# Nanobody edits against FagA from Colwellia

The nanobody covers a helical surface of FagA, a protein from Colwellia, where hydrophobic side chains lie among charged and polar ones. All structures and binding effects described here are computed, not measured.

Target sequence: MYDNENHLQWGLCVIFTYFEIQTTAINSVRQKVRYAEDEDNPQLLSFWLMAEQTLFTASDINVSEDARWQLYQGQFRLLLDAICDNLLSEHWRQLCLDNIYRPLTDLNRISQCEASKKRLRHLWLELNITSQYFHC

Starting nanobody: QVQLVESGGGLVQAGGSLRLSCAASGFTISNRDGYWYRQAPGKEREWVAAIFVMMNDTEYADSVKGRFTISRDNAKNTVYLQMNSLKPEDTAVYYCYVFRRRSYWGQGTQVTVSA

The two are predicted to dock like this:
């Protein structure tokens, strides 16, 4: 039985599951942002992004470049999905658009090699292409 | 009034060069990304090049990579597209694009590349 790669996969899987359990409270905030379930709260987006960073920094998981990338890319993806959601109010979608530059700024800070820079350029292009369909 | 005005298009032989300009008025481009798109007759508009302010970097569609260069001059509030080694398939109307809460498009400038 070959287990070198499988051992690493199983270890990462356990760590990932525990991390998600510790972030269960943040999932409620993510839901409110994604579906505009508290859009009368002008500070919700700022609180969400701060809470994401605080919980990430407080975790027992070693902070790696990949873990930081996944954090910021997840913030970008959630905001882009909300921006693209025509069922949400134009006001909330615009607030999400105003805030999507924050995870992009964080990604720019950690994108040091050509491969990561290429990934980031494609996220910028995705935002550009997607935003053309909303006429925000 | 926010406005983007393209210029520099024209007729050129294959293998030639053109430099397109996109002058912005009513806002500054210094902290905004610039984009060039093109649309050939009977085809959908396609992305050509981007210049990313935050990354201080550029990206190009595969079909133009190595031949086209996007740049900008913040003092002139202008984005440029240098097009070298032009091919007949580069024939299109070229549009400048900037996104700032709304999509802003220029009127376009025609580029025609003859065989």
């Amino acid at each position: 039985m070959y287990d070198n790669e499988n051992h690493l996969q199983w270890g990462l899987c356990v760590i990932f599951t525990y991390f998600e359990i510790q972030t269960t409270a943040i999932n409620s905030v993510r839901q409110k942002v994604r579906y505009a379930e508290d859009e009368d709260n002008p500070q919700l987006l700022s609180f969400w992004l701060m809470a994401e960073q605080t919980l990430f920094t407080a975790s027992d998981i070693n902070v790696s470049e990949d873990a930081r990338w996944q954090l910021y890319q997840g913030q970008f993806r959630l905001l882009l999905d909300a921006i693209c959601d025509n069922l949400l109010s134009e006001h909330w979608r615009q607030l999400c658009l105003d805030n999507i530059y924050r995870p992009l700024t964080d990604l720019n800070r950690i994108s040091q090699c050509e491969a990561s820079k290429k990934r980031l350029r494609h996220l910028w292009l995705e935002l550009n292409i997607t935003s053309q369909y909303f006429h925000c | 009034q926010v406005q983007l005005v393209e210029s520099g298009g024209g007729l050129v032989q294959a293998g030639g060069s053109l430099r397109l300009s996109c002058a912005a008025s009513g806002f500054t481009i210094s902290n905004r990304d610039g984009y060039w798109y093109r649309q050939a007759p009977g085809k959908e508009r396609e992305w050509v090049a981007a210049i990313f302010v935050m990354m201080n970097d550029t990206e190009y569609a595969d079909s133009v990579k190595g031949r086209f260069t996007i740049s900008r001059d913040n003092a002139k509030n202008t984005v440029y597209l240098q097009m070298n080694s032009l091919k007949p398939e580069d024939t299109a109307v070229y549009y400048c694009y900037v996104f700032r809460r709304r999509s802003y498009w220029g009127q376009g400038t025609q580029v025609t590349v003859s065989a």

Numbering is sequential along each chain, not an antibody scheme. Edits are always in the binder, and each mutant is made from the running best, initially the starting design.

## F99W

Next to the running best, the F99W mutant is predicted to bind worse. In CDR3, F99 rests against target L97 and S131. With tryptophan there is no reliable pose, possibly because the larger ring does not fit.

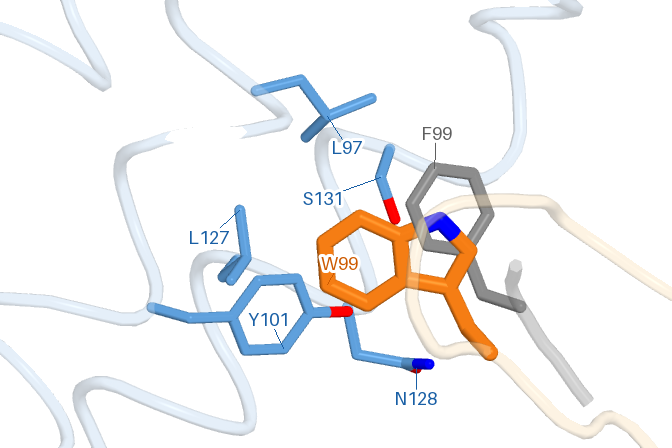
F99W near target L97, L127 and S131, with the old side chain gray, the new one orange and target residues blue. Throughout, dashed lines are the polar contacts of just the one model drawn; the text follows the consensus of the predictions, so the two can differ.

## D57Y

Versus the running best, D57Y is probably a far weaker binder. D57 in CDR2 lies against target R121 and forms a salt bridge with it. Tyrosine removes the negative charge, a likely reason that the mutant finds no convincing placement.

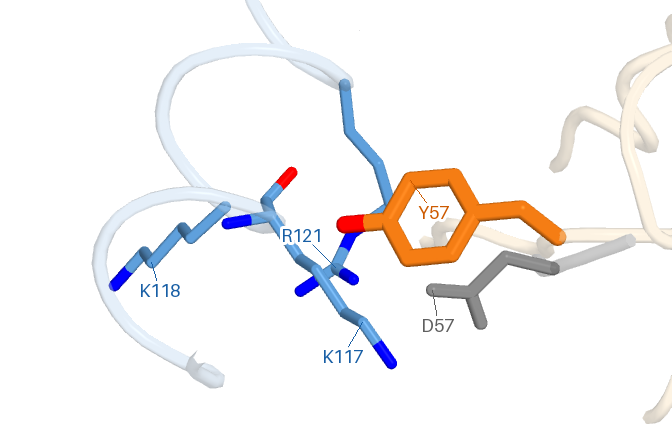
D57Y laid onto the earlier pose, near target K117, K118 and R121.

## Y97F

Introduced into the binder, Y97F severely compromises predicted affinity. Y97 in CDR3 packs against target N128 and Q132, and with phenylalanine the pose becomes uncertain. The hydroxyl may suit these polar neighbours, though packing alone does not explain so large a loss.

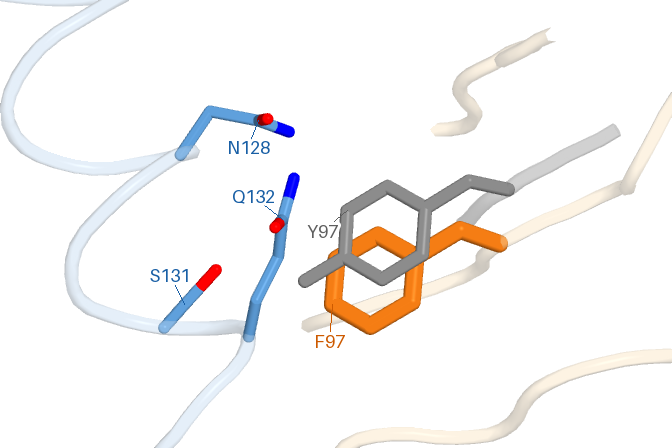
Y97F near target N128, S131 and Q132.

## F52R

For modelled binding, F52R is highly detrimental. F52 in CDR2 sits against target R121, W124 and L125. The mutant has no dependable pose, plausibly because arginine puts a positive charge beside R121 and into a largely hydrophobic patch.

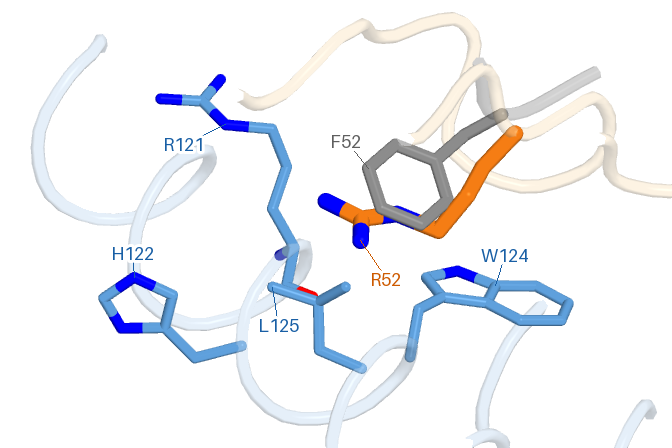
F52R laid onto the earlier pose, near target R121, W124 and L125.

## M54V

M54V greatly weakens predicted affinity. M54 in CDR2 touches target T105, N108 and W124, and its backbone hydrogen-bonds to N108. Valine, which gives no settled pose, is short and branched and may lack methionine's reach.

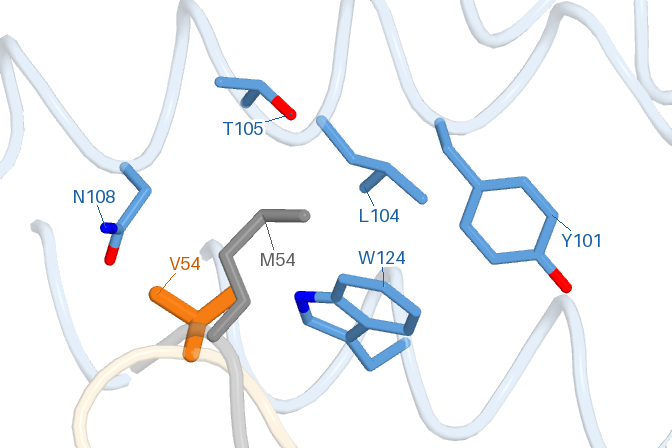
M54V laid onto the earlier pose, near target T105, N108 and W124.

## D57F and R102S

Next to the running best, the mutant with D57F and R102S is predicted to bind far worse. It cannot be placed with confidence. Phenylalanine cannot form D57's salt bridge to target R121, while binder R102 in CDR3 only grazes target C136. The lost charge at 57 is the likelier cause, given D57Y, but the edits are not separated.

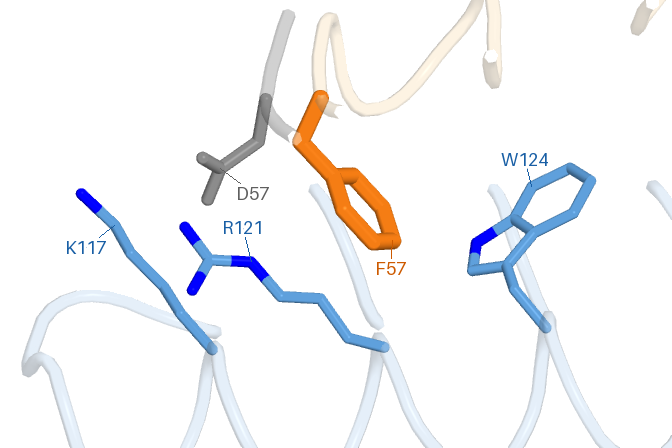
D57F near target K117, R121 and W124.

## F99T

Versus the running best, F99T is expected to be the weaker binder. Threonine offers much less surface than phenylalanine to target L97 and S131, and the pose is unreliable. With both a larger and a smaller residue losing, this site seems suited to phenylalanine's size.

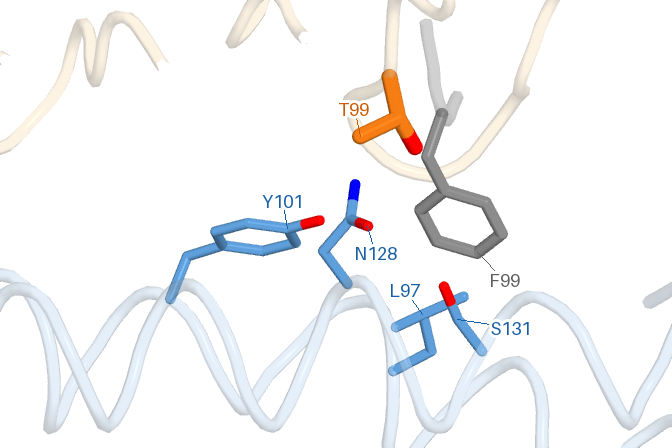
F99T laid onto the earlier pose, near target L97 and S131.

## F52R and D57W

Introduced together, F52R and D57W badly compromise computed affinity. They remove the ring that lies on target R121, W124 and L125 and an acid that pairs with R121, and no clear pose emerges. F52R alone already causes a large loss, so the share of D57W is unknown.

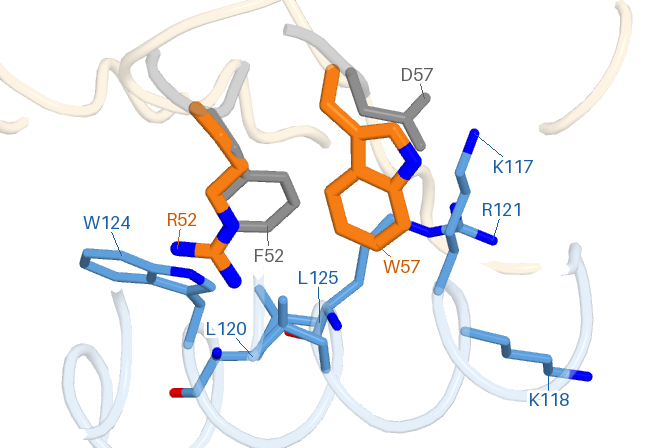
F52R and D57W laid onto the earlier pose, near target R121, W124 and L125.

## Y35F

For predicted binding, Y35F is beneficial. Y35 in CDR1 packs against target N128, and phenylalanine keeps that contact while also meeting L125. Elsewhere, binder F99 gains target F134, while binder Y37 loses its hydrogen bond to N128 and Y97 its packing there. Dropping the hydroxyl may let the ring settle closer to the leucine. This mutant becomes the running best.

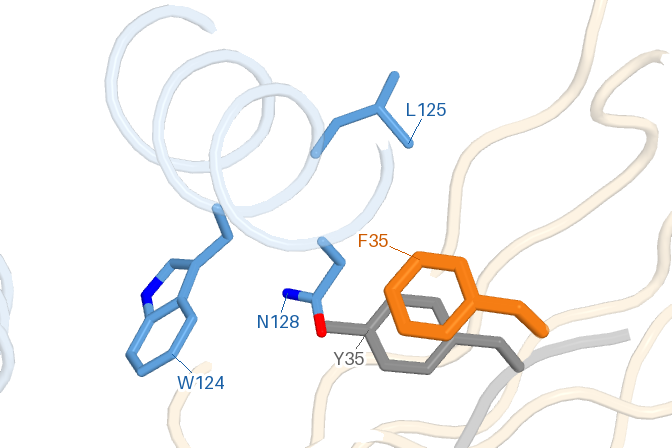
Y35F near target W124, L125 and N128.

## M55I

M55I leaves predicted affinity about as it is. M55 in CDR2 lies across target K117, L120, R121 and W124. Isoleucine trades K117 for N108 and keeps the rest, while binder M54 loses its packing on N108 and binder D33 gains W124. Either hydrophobic side chain appears to serve, and the running best keeps M55.

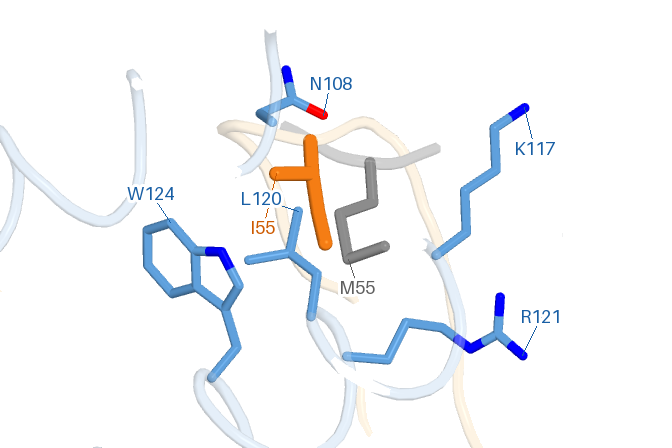
M55I near target N108, K117, L120, R121 and W124.

## M54L

Next to the running best, M54L binds worse in the prediction. Leucine keeps methionine's contacts with target T105 and W124 but not N108. Its branched end may fit less readily than a flexible, unbranched chain.

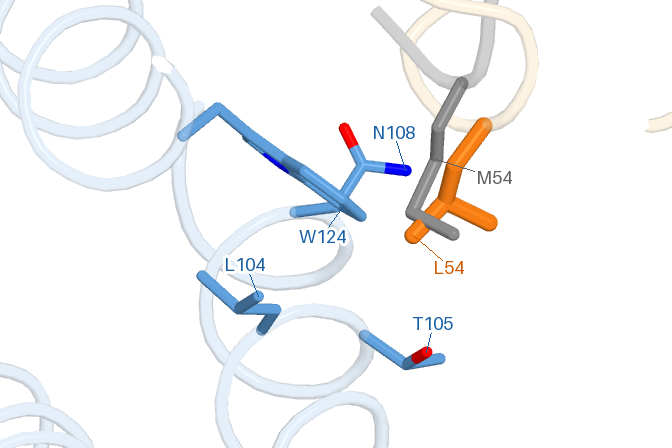
M54L near target T105, N108 and W124.

## M54F

Versus the running best, M54F is probably the weaker binder. Phenylalanine stays on target W124 and makes a backbone hydrogen bond to N108, but loses methionine's packing against T105 and N108. As with valine and leucine, hydrophobicity alone seems insufficient, which suggests that shape matters.

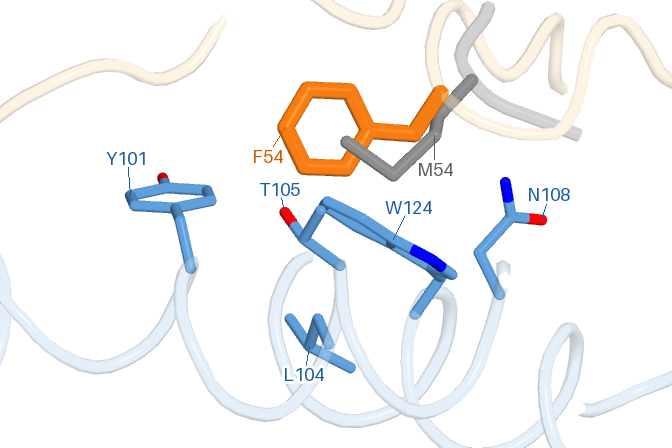
M54F near target T105, N108 and W124.

## R32M and F35H

Introduced together, R32M and F35H improve predicted affinity. Position 32 in CDR1 has no lasting target contact before or after. Histidine at 35 gives up target L125 but packs against N128 and hydrogen-bonds to it. Binder D33 now does the same, F99 gains target L127, and binder S103 loses a hydrogen bond to the backbone of target S131. A smaller ring may let CDR1 close around N128, although neither edit can be credited alone. Both are carried forward.

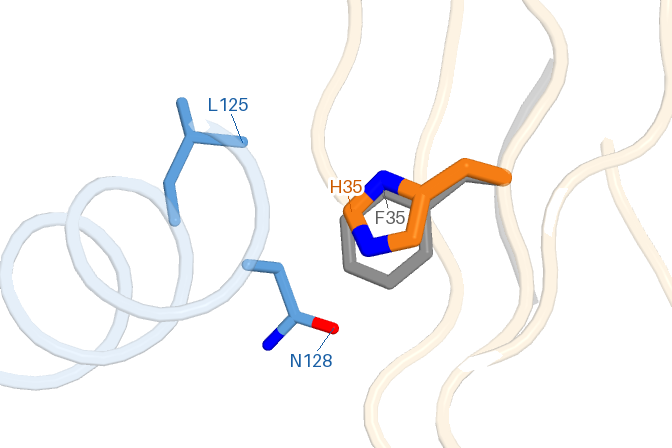
F35H near target L125 and N128.

## D33T and F52W

For modelled binding, the pair D33T and F52W is strongly detrimental. In the running best, D33 in CDR1 packs against and hydrogen-bonds to target N128, and F52 rests on W124 and L125. The mutant has no trustworthy pose. Threonine may fail to replace the carboxylate, tryptophan may be too bulky, or both.

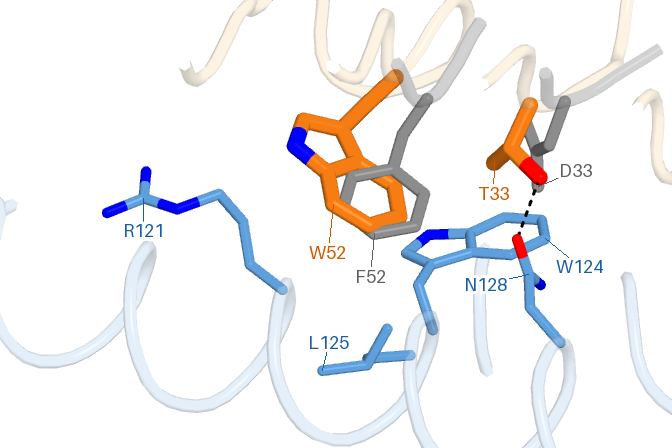
D33T and F52W near target R121, W124, L125 and N128.

## H35L

H35L improves predicted affinity. Leucine still packs against target N128 but cannot make histidine's hydrogen bond, and binder F99 also loses its contact with N128. These contacts do not explain the gain, though a compact side chain may simply fit better here. The edit enters the running best.

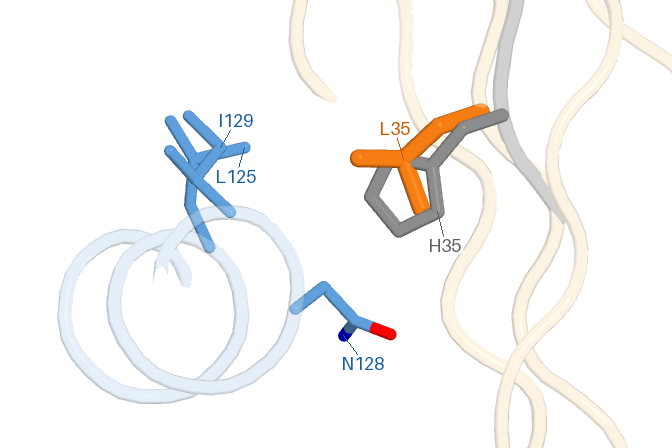
H35L near target L125, N128 and I129.

## T58Y

Next to the running best, T58Y is predicted to bind about equally well. Threonine and tyrosine at this CDR2 position both only brush target R121, so the ring presumably has little to engage. T58 stays.

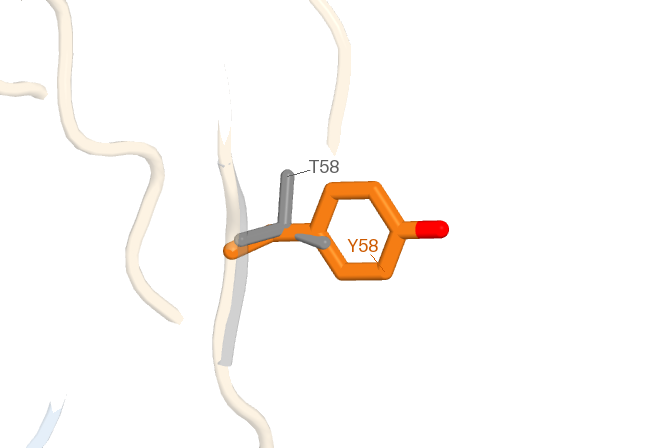
T58Y, with no target residue close enough to draw.

## M54L and R100K

Versus the running best, the mutant with M54L and R100K is probably an equally good binder. Leucine keeps target W124 but loses T105, and binder Y37 stops packing against target Q132. In CDR3, lysine preserves arginine's packing and backbone hydrogen bond to target Y101. M54L alone was unfavorable earlier, so either R100K offsets it or the changed background tolerates it. Neither edit is kept.

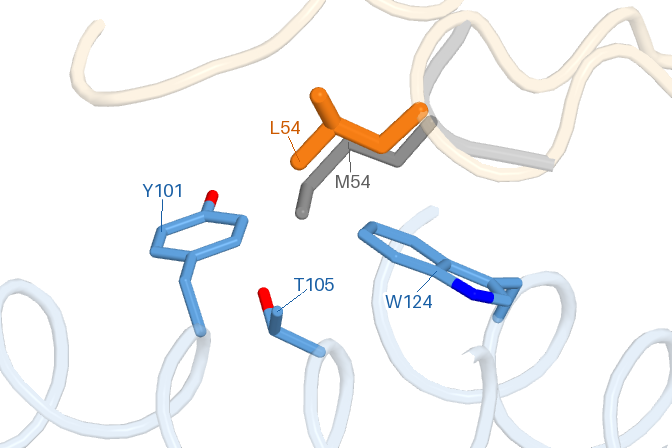
M54L near target Y101, T105 and W124.

## The overall best design

The best design carries R32M and Y35L relative to the start. It is predicted to bind far better, and its modelled interface is confident.

Final nanobody: QVQLVESGGGLVQAGGSLRLSCAASGFTISNMDGLWYRQAPGKEREWVAAIFVMMNDTEYADSVKGRFTISRDNAKNTVYLQMNSLKPEDTAVYYCYVFRRRSYWGQGTQVTVSA

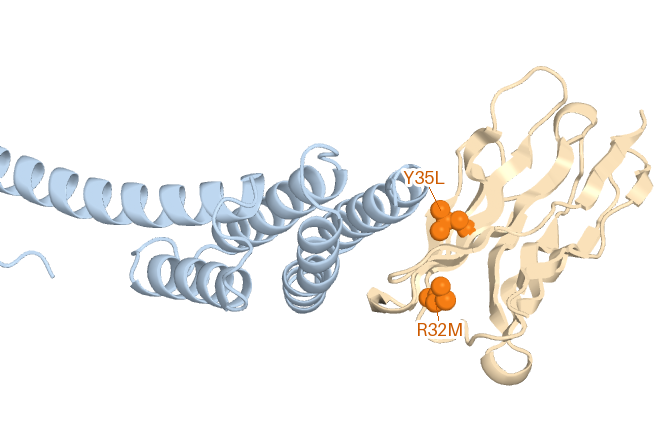
The whole final complex, with the target pale blue, the binder pale orange and side chains that differ from the start as orange spheres.

## What this target wants from a binder

Around target R121, the predictions favor acidic partners: binder D57 and E59 both form salt bridges with it, and E59 also hydrogen-bonds to target H122. Beside them, target W124 and its neighbours take hydrophobic side chains, with phenylalanine at binder 52, methionine at 54, and methionine or isoleucine at 55.

At target N128, the favored arrangement is a compact leucine at binder 35, with D33 supplying a hydrogen bond. Binder Y97 is best left as tyrosine, and in the final model it hydrogen-bonds to target S131 and the backbone of Q132. Phenylalanine suits binder 99, against target L97, L127 and S131. Binder R100 meets target Y101, and binder R101 pairs with target D98. The framework contributes too, with Y37, R45 and W105 at target Q132 and W47 on L125 and I129.

The predictions argue against aromatic residues in place of D57, arginine at 52, valine or phenylalanine at 54, phenylalanine at 97, tryptophan or threonine at 99, and D33T combined with F52W. Leucine at 54 is at best neutral, and a larger side chain at 58 brings no expected gain.